# Nanobody design against a Single Cache domain-containing protein

The target is a Single Cache domain-containing protein from a Chloroflexota bacterium.

Target sequence: MDRGEFAVEMVLEALELYENEGRDAAVRYYNTAESTDGEWYVFIADESDELIAHPNQDLLGVDLKGDVFVGADGYRYGELISEATVRGSWVDYLYENPATGNQEYKHSWIIKRDGLIFGSGWYQVLPKFE

Starting nanobody, numbered sequentially rather than by an antibody scheme: EVQLVESGGGLVQAGESLRLSCAASGSVKFIVFMGWYRQPPGKQREGVAAITPHGYAIYAESVKGRFAISKANAKNTVYLQMNSLRPEDTAVYYCKVEGFYPDYWGQGTQVTVSS

The two are predicted to dock like this:
Amino acid sequence: MDRGEFAVEMVLEALELYENEGRDAAVRYYNTAESTDGEWYVFIADESDELIAHPNQDLLGVDLKGDVFVGADGYRYGELISEATVRGSWVDYLYENPATGNQEYKHSWIIKRDGLIFGSGWYQVLPKFE
Amino acid sequence: EVQLVESGGGLVQAGESLRLSCAASGSVKFIVFMGWYRQPPGKQREGVAAITPHGYAIYAESVKGRFAISKANAKNTVYLQMNSLRPEDTAVYYCKVEGFYPDYWGQGTQVTVSS
């Protein structure tokens, strides 16, 4: 399976859980370790652009448009995520891969539903030279 | 499918500068990293520099401070400014683009630095 297709599928599964079980159930599930698999996870932001589900609990309540969600290159990717649409889009940015601890290039599929933002993505290793 | 067109190679004296360029066309939306590799005479191909879509540059230690990679996103074109050239920089320089899959290579351009 294409890694991009897998990221889209993870977001679709999160939207399905949200629609079948409601907001509180979806947010609760995506804050558990059971919802993660290595580098794979879903994150959710609320109507105020604050993160409400993420495997890194220190990020909960943090504003996507603030200074936390800025890559090492100064790219303010959190602002791009906050501009999510109902049709979905890709946002690409430098981010620490939780599975490796390294800065990698993350490709996140981002979609808005009922004012909530759902995202998941995959990591591409940066070129390394000797 | 991506096509790469390299230019800017040539013969120069040690201490001089050259600027390489590589223009990508075709399925360019799938390109993530653009960069340069080189193959010195009798040696294996080695990485030189790469750049991310938003301008984060990565360099081989041997070229840091002398070479600068940059890009023009509107043209899908990457540049390598090579300053303070040394005879050891003599190589065929290849443009490479990396995307989701597969990777693409240029045909290469010869850079020769004489002492």

All structures and binding effects described here are inferred by computation, not measured.

(1) The binder mutations Thr52→Leu and His54→Val both lie in CDR2. In the parent sequence, Thr52 only grazes target Asp73, Tyr105 and Leu126, while His54 rests against target Tyr75. The variant is strongly disfavored by the calculation and is dropped. No reliable bound structure emerges, so its contacts are unknown. Both mutations replace hydrogen-bonding side chains with aliphatic ones, which may suit this patch of aspartate and tyrosines poorly.

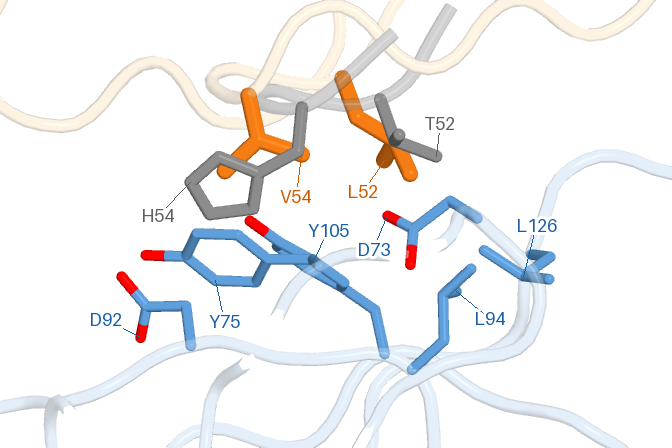
Thr52→Leu and His54→Val, with old side chains in gray, new ones in orange, and target Asp73, Tyr75, Asp92, Leu94, Tyr105 and Leu126 in blue. Only one of the repeated predictions is pictured each time, with dashes for its possible hydrogen bonds; the text goes by what most predictions agree on, which may be fewer bonds.

(2) His54→Val is paired with Ile58→Tyr, also in CDR2. The histidine lies against target Tyr75, and the isoleucine against target Pro127 and Phe129 in the C-terminal loop. This variant comes out far behind the parent sequence in the prediction, and it cannot be placed on the target with confidence. Loss of the histidine ring is a plausible cause shared with variant 1, although neither variant isolates it.

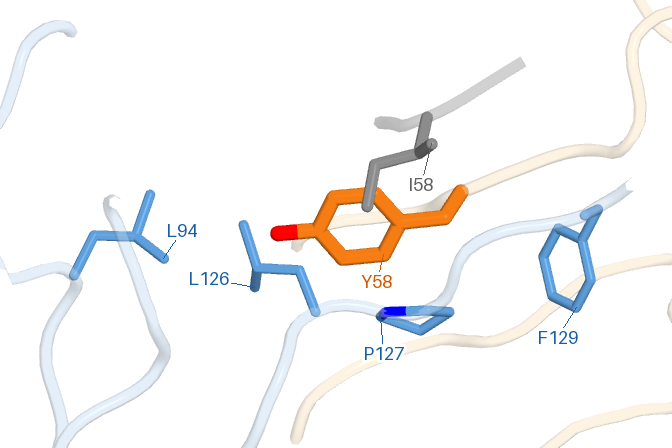
Ile58→Tyr beside target Leu94, Leu126, Pro127 and Phe129.

(3) Ile58→His in CDR2 accompanies Phe100→Tyr in CDR3. Binder Ile58 contacts target Pro127 and Phe129, and Phe100 meets His107 and Trp122 on the target's strands. Together the mutations are expected to reduce affinity sharply, so the parent sequence stays. The binding geometry is too uncertain to assign contacts. Each mutation brings a polar group to a contact made by a nonpolar side chain, and either could carry a cost for shedding water.

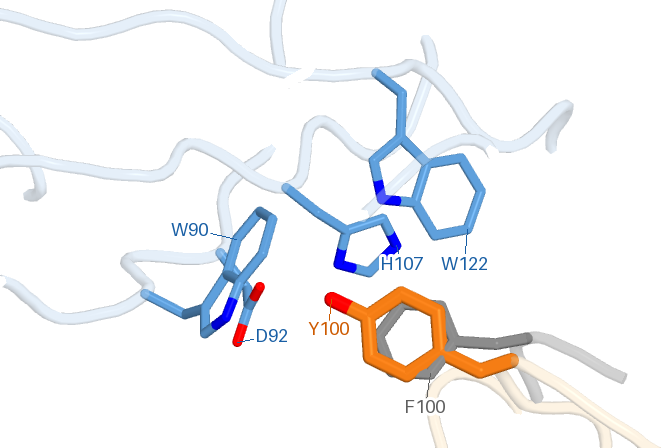
Phe100→Tyr with target Trp90, Asp92, His107 and Trp122.

(4) This variant combines Val32→Lys in CDR1 with Tyr56→Phe in CDR2. The valine sits among target Tyr105, His107 and Gln124, and the tyrosine lies along target Asp73 and Leu94. The calculation disfavors the pair by a wide margin and yields no dependable complex. A long, charged lysine may fit badly where a compact valine sits, but removal of the tyrosine hydroxyl could also contribute.

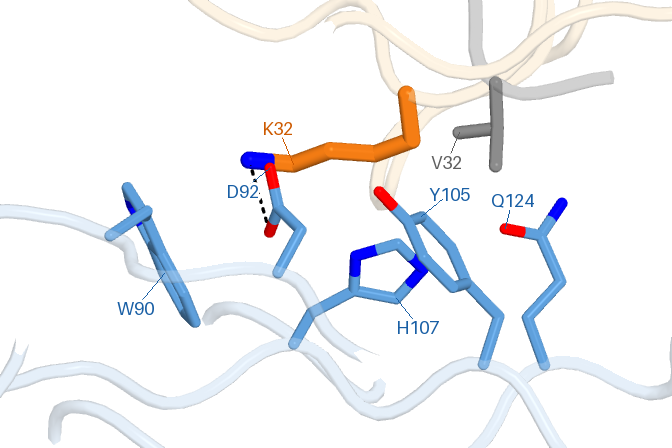
Val32→Lys among target Trp90, Asp92, Tyr105, His107 and Gln124.

(5) Pro53→Tyr and Ile58→Val are made together in CDR2. Binder Pro53 touches target Tyr105, while Ile58 reaches target Pro127 and Phe129. In the prediction the variant falls far behind the parent sequence, with no well-defined binding mode. Exchanging a rigid proline for a bulky aromatic may distort or crowd the loop, and the shorter valine may cover less of the target. The two effects cannot be separated.

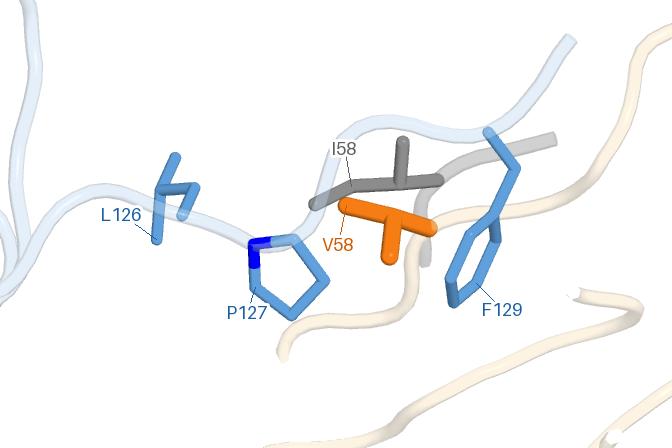
Ile58→Val next to target Leu126, Pro127 and Phe129.

(6) Phe33→Trp in CDR1 is combined with Ile58→Arg. The phenylalanine contacts target Tyr105 and the stretch from Gln124 to Pro127, and the isoleucine continues along target Pro127 and Phe129. These mutations are expected to reduce affinity greatly, and neither is kept. No trustworthy structure is available to show why. Tryptophan may be too large for its site, or arginine's charge may be unwelcome against nonpolar rings.

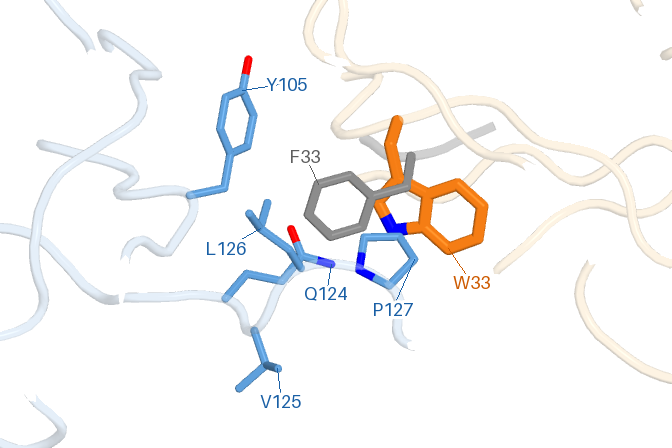
Phe33→Trp with target Tyr105 and the stretch from Gln124 to Pro127.

(7) Phe33→Met is made alone, replacing the binder ring that meets target Tyr105, Gln124, Val125, Leu126 and Pro127. The variant comes out about level in the prediction, and the parent sequence is retained. Met33 keeps only the contact with Pro127. Elsewhere, binder Thr52 gains a hydrogen bond to target Tyr105, binder His54 gains one to target Asp73, and binder Val32 trades target Tyr105 for Trp122. Binder Ala50 loses target Pro127, and binder Phe100 loses target His107. A flexible hydrophobic side chain seems to let the interface resettle, with gains roughly offsetting losses.

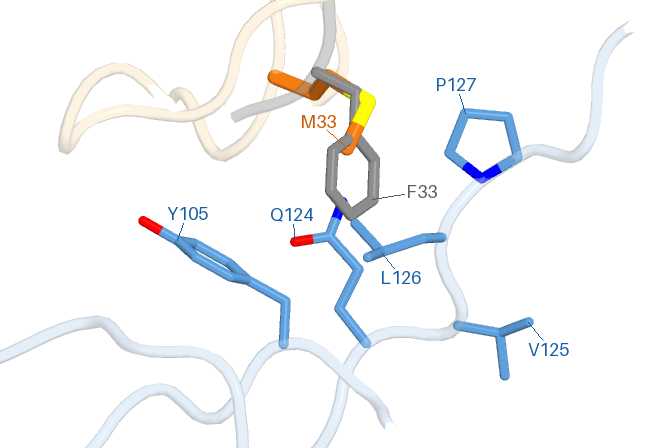
Phe33→Met with target Tyr105, Gln124, Val125, Leu126 and Pro127.

(8) Tyr59→Phe removes the hydroxyl from a CDR2 residue that just brushes target Phe129. The mutation is neither favored nor disfavored by the calculation and is not carried forward. Phe59 makes the same glancing contact, which suggests that the hydroxyl contributes little at this edge of the interface.

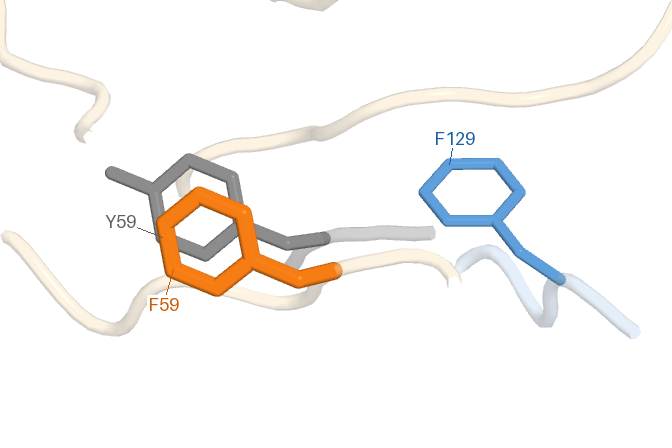
Tyr59→Phe near target Phe129.

(9) Tyr56→Ala in CDR2 comes with Gly99→Asp in CDR3. Binder Tyr56 covers target Asp73 and Leu94, and the backbone of Gly99 forms a hydrogen bond to target Gln124. The parent sequence stays far ahead in the prediction, and the variant's position on the target is unresolved. Alanine presumably gives up the surface that the ring covers, while a side chain at position 99 may disturb the backbone geometry behind the hydrogen bond.

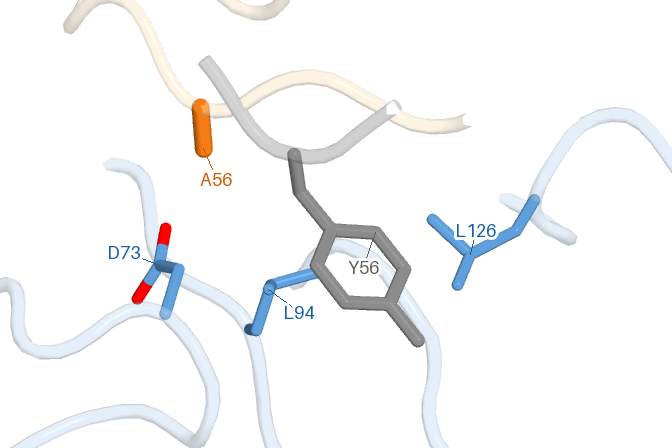
Tyr56→Ala beside target Asp73, Leu94 and Leu126.

(10) Ile58→Arg is paired with Gly99→Ser. In the parent sequence, the isoleucine lies on target Pro127 and Phe129, and the glycine backbone bonds to target Gln124. This combination is heavily disfavored by the calculation, which finds no convincing bound arrangement. The variant shares Arg58 with variant 6 and the loss of glycine with variant 9, so a misplaced charge and a crowded CDR3 backbone both remain possible explanations.

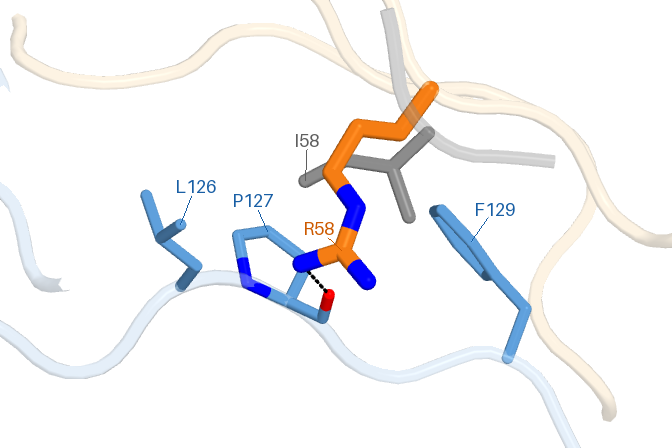
Ile58→Arg with target Leu126, Pro127 and Phe129.

(11) Phe33→Val and His54→Leu replace two binder rings with branched aliphatic groups. Phe33 spans target Tyr105 and Gln124 through Pro127, and His54 leans on target Tyr75. A large reduction in affinity is expected, and the modelled complex is too uncertain to read. Variant 7 shows that position 33 can do without a ring, so the cause may be valine's shorter, branched shape, the loss of His54, or both.

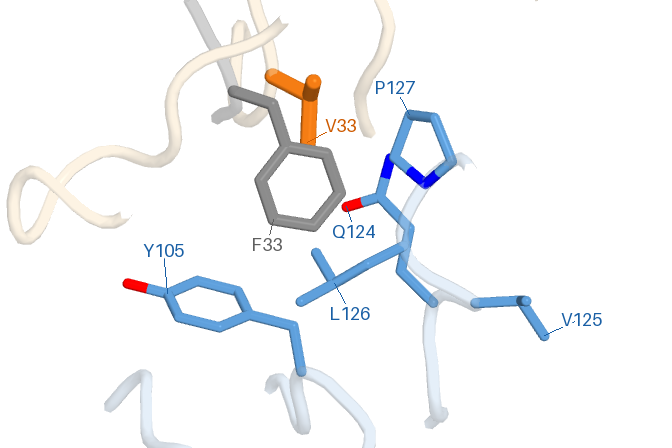
Phe33→Val alongside target Tyr105 and Gln124 through Pro127.

(12) Pro102→Asp changes a CDR3 residue that has no persistent contact with the target. The variant comes out ahead in the prediction and becomes the parent sequence. Asp102 makes no lasting contact either, so direct interactions do not explain the gain. Removing proline's backbone constraint may help CDR3 settle, or the added charge may act indirectly.

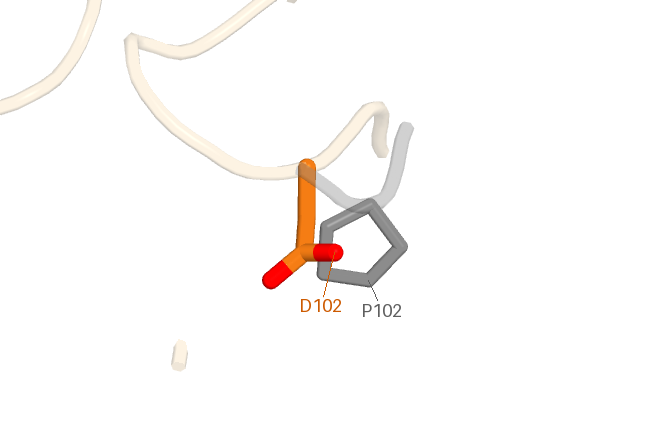
Pro102→Asp, with no target residue close enough to be drawn.

(13) On the parent sequence carrying Asp102, Gly55→Asp in CDR2 is combined with Phe100→Trp in CDR3. Gly55 has no regular partner on the target, while Phe100 now contacts target Trp90 as well as His107 and Trp122. The pair is expected to enhance affinity, and both mutations join the parent sequence. Trp100 meets the same target residues, and Asp55 forms no consistent contact. The larger indole plausibly covers this aromatic cluster more fully, although an indirect contribution from Asp55 cannot be excluded.

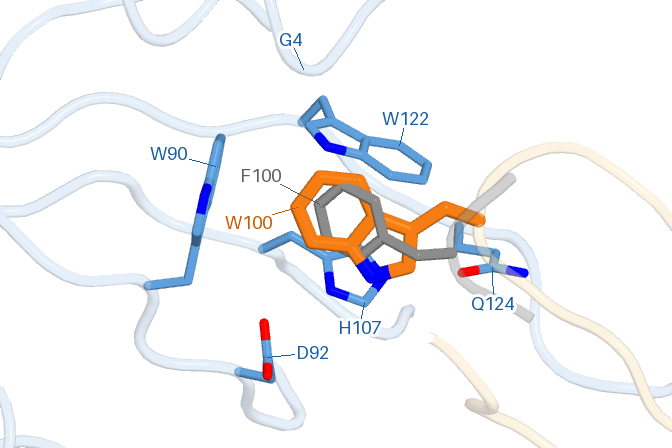
Phe100→Trp with target Gly4, Trp90, Asp92, His107, Trp122 and Gln124.

(14) Ala50→Leu and Ile58→Tyr enlarge two CDR2 side chains. In the current parent sequence, Ala50 touches target Pro127 and Phe129, and Ile58 touches Phe129. The variant is disfavored by the calculation and is set aside. Both new residues keep those partners, and binder Tyr101 gains a hydrogen bond to target Asp2. In the binder's framework, however, Tyr37 loses contact with target Phe129, and Glu61 loses its backbone hydrogen bond with target Glu130. The added bulk may push the target's C-terminal loop away from the framework.

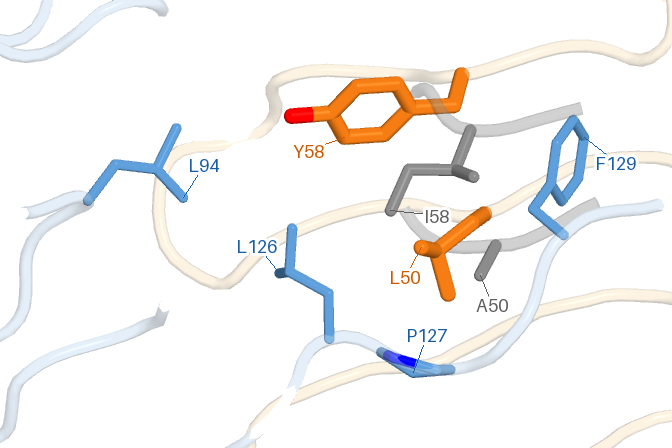
Ala50→Leu and Ile58→Tyr beside target Leu94, Leu126, Pro127 and Phe129.

(15) Trp100→Asn puts a small polar amide in place of the CDR3 indole that lies against target Trp90, His107 and Trp122. The variant comes out behind in the prediction, so Trp100 stays. Asn100 retains only the contact with Trp122. Because this mutation is made alone, it supports the inference that a broad ring at position 100 is useful for spanning the target's aromatic cluster.

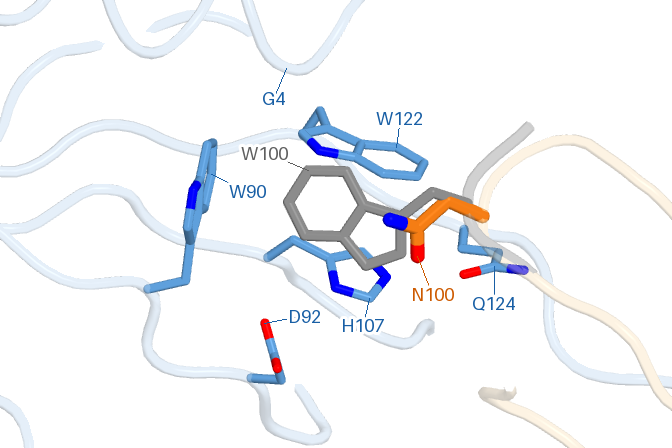
Trp100→Asn with target Gly4, Trp90, Asp92, His107, Trp122 and Gln124.

The best design overall is variant 13, which carries Gly55→Asp, Phe100→Trp and Pro102→Asp. It comes out far ahead of the starting nanobody in the prediction, and its interface is modelled with confidence.

Final sequence: EVQLVESGGGLVQAGESLRLSCAASGSVKFIVFMGWYRQPPGKQREGVAAITPHDYAIYAESVKGRFAISKANAKNTVYLQMNSLRPEDTAVYYCKVEGWYDDYWGQGTQVTVSS

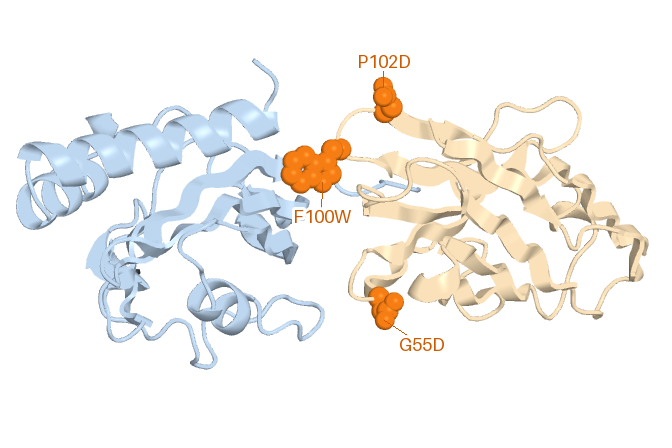
The whole final complex, with the target in pale blue, the binder in pale orange and the side chains that differ from the start as orange spheres.

Against this target, the predictions favor a binder that covers the aromatic residues on the strands while leaving room for the C-terminal loop. Binder position 100 is best served by a large aromatic facing target Trp90, His107 and Trp122, with tryptophan preferred to asparagine. Compact Val32 and Pro53 meet target Tyr105, and position 33 accepts a sizeable hydrophobic group, either phenylalanine or methionine, against target Pro127. Position 54 appears to suit a ring that can form hydrogen bonds: in the final model His54 contacts target Tyr75 and bonds to target Tyr105 and the Asp92 backbone. Binder Tyr56 covers target Asp73 and Leu94, and binder Tyr101 reaches target Asp2.

Around target Phe129, the predictions favor small Ala50 and nonpolar Ile58, with framework Tyr37 and the Glu61 backbone helping to hold the loop. They also favor keeping Gly99, whose backbone bonds to target Gln124, and having aspartate rather than proline at binder position 102. The binder changes to avoid are added bulk at positions 50 and 58, positive charge at 32 or 58, aliphatic replacements for His54, and the loss of Pro53, Tyr56 or Gly99. These cautions come from paired mutations, so each is less certain than the preferences isolated at positions 100 and 102.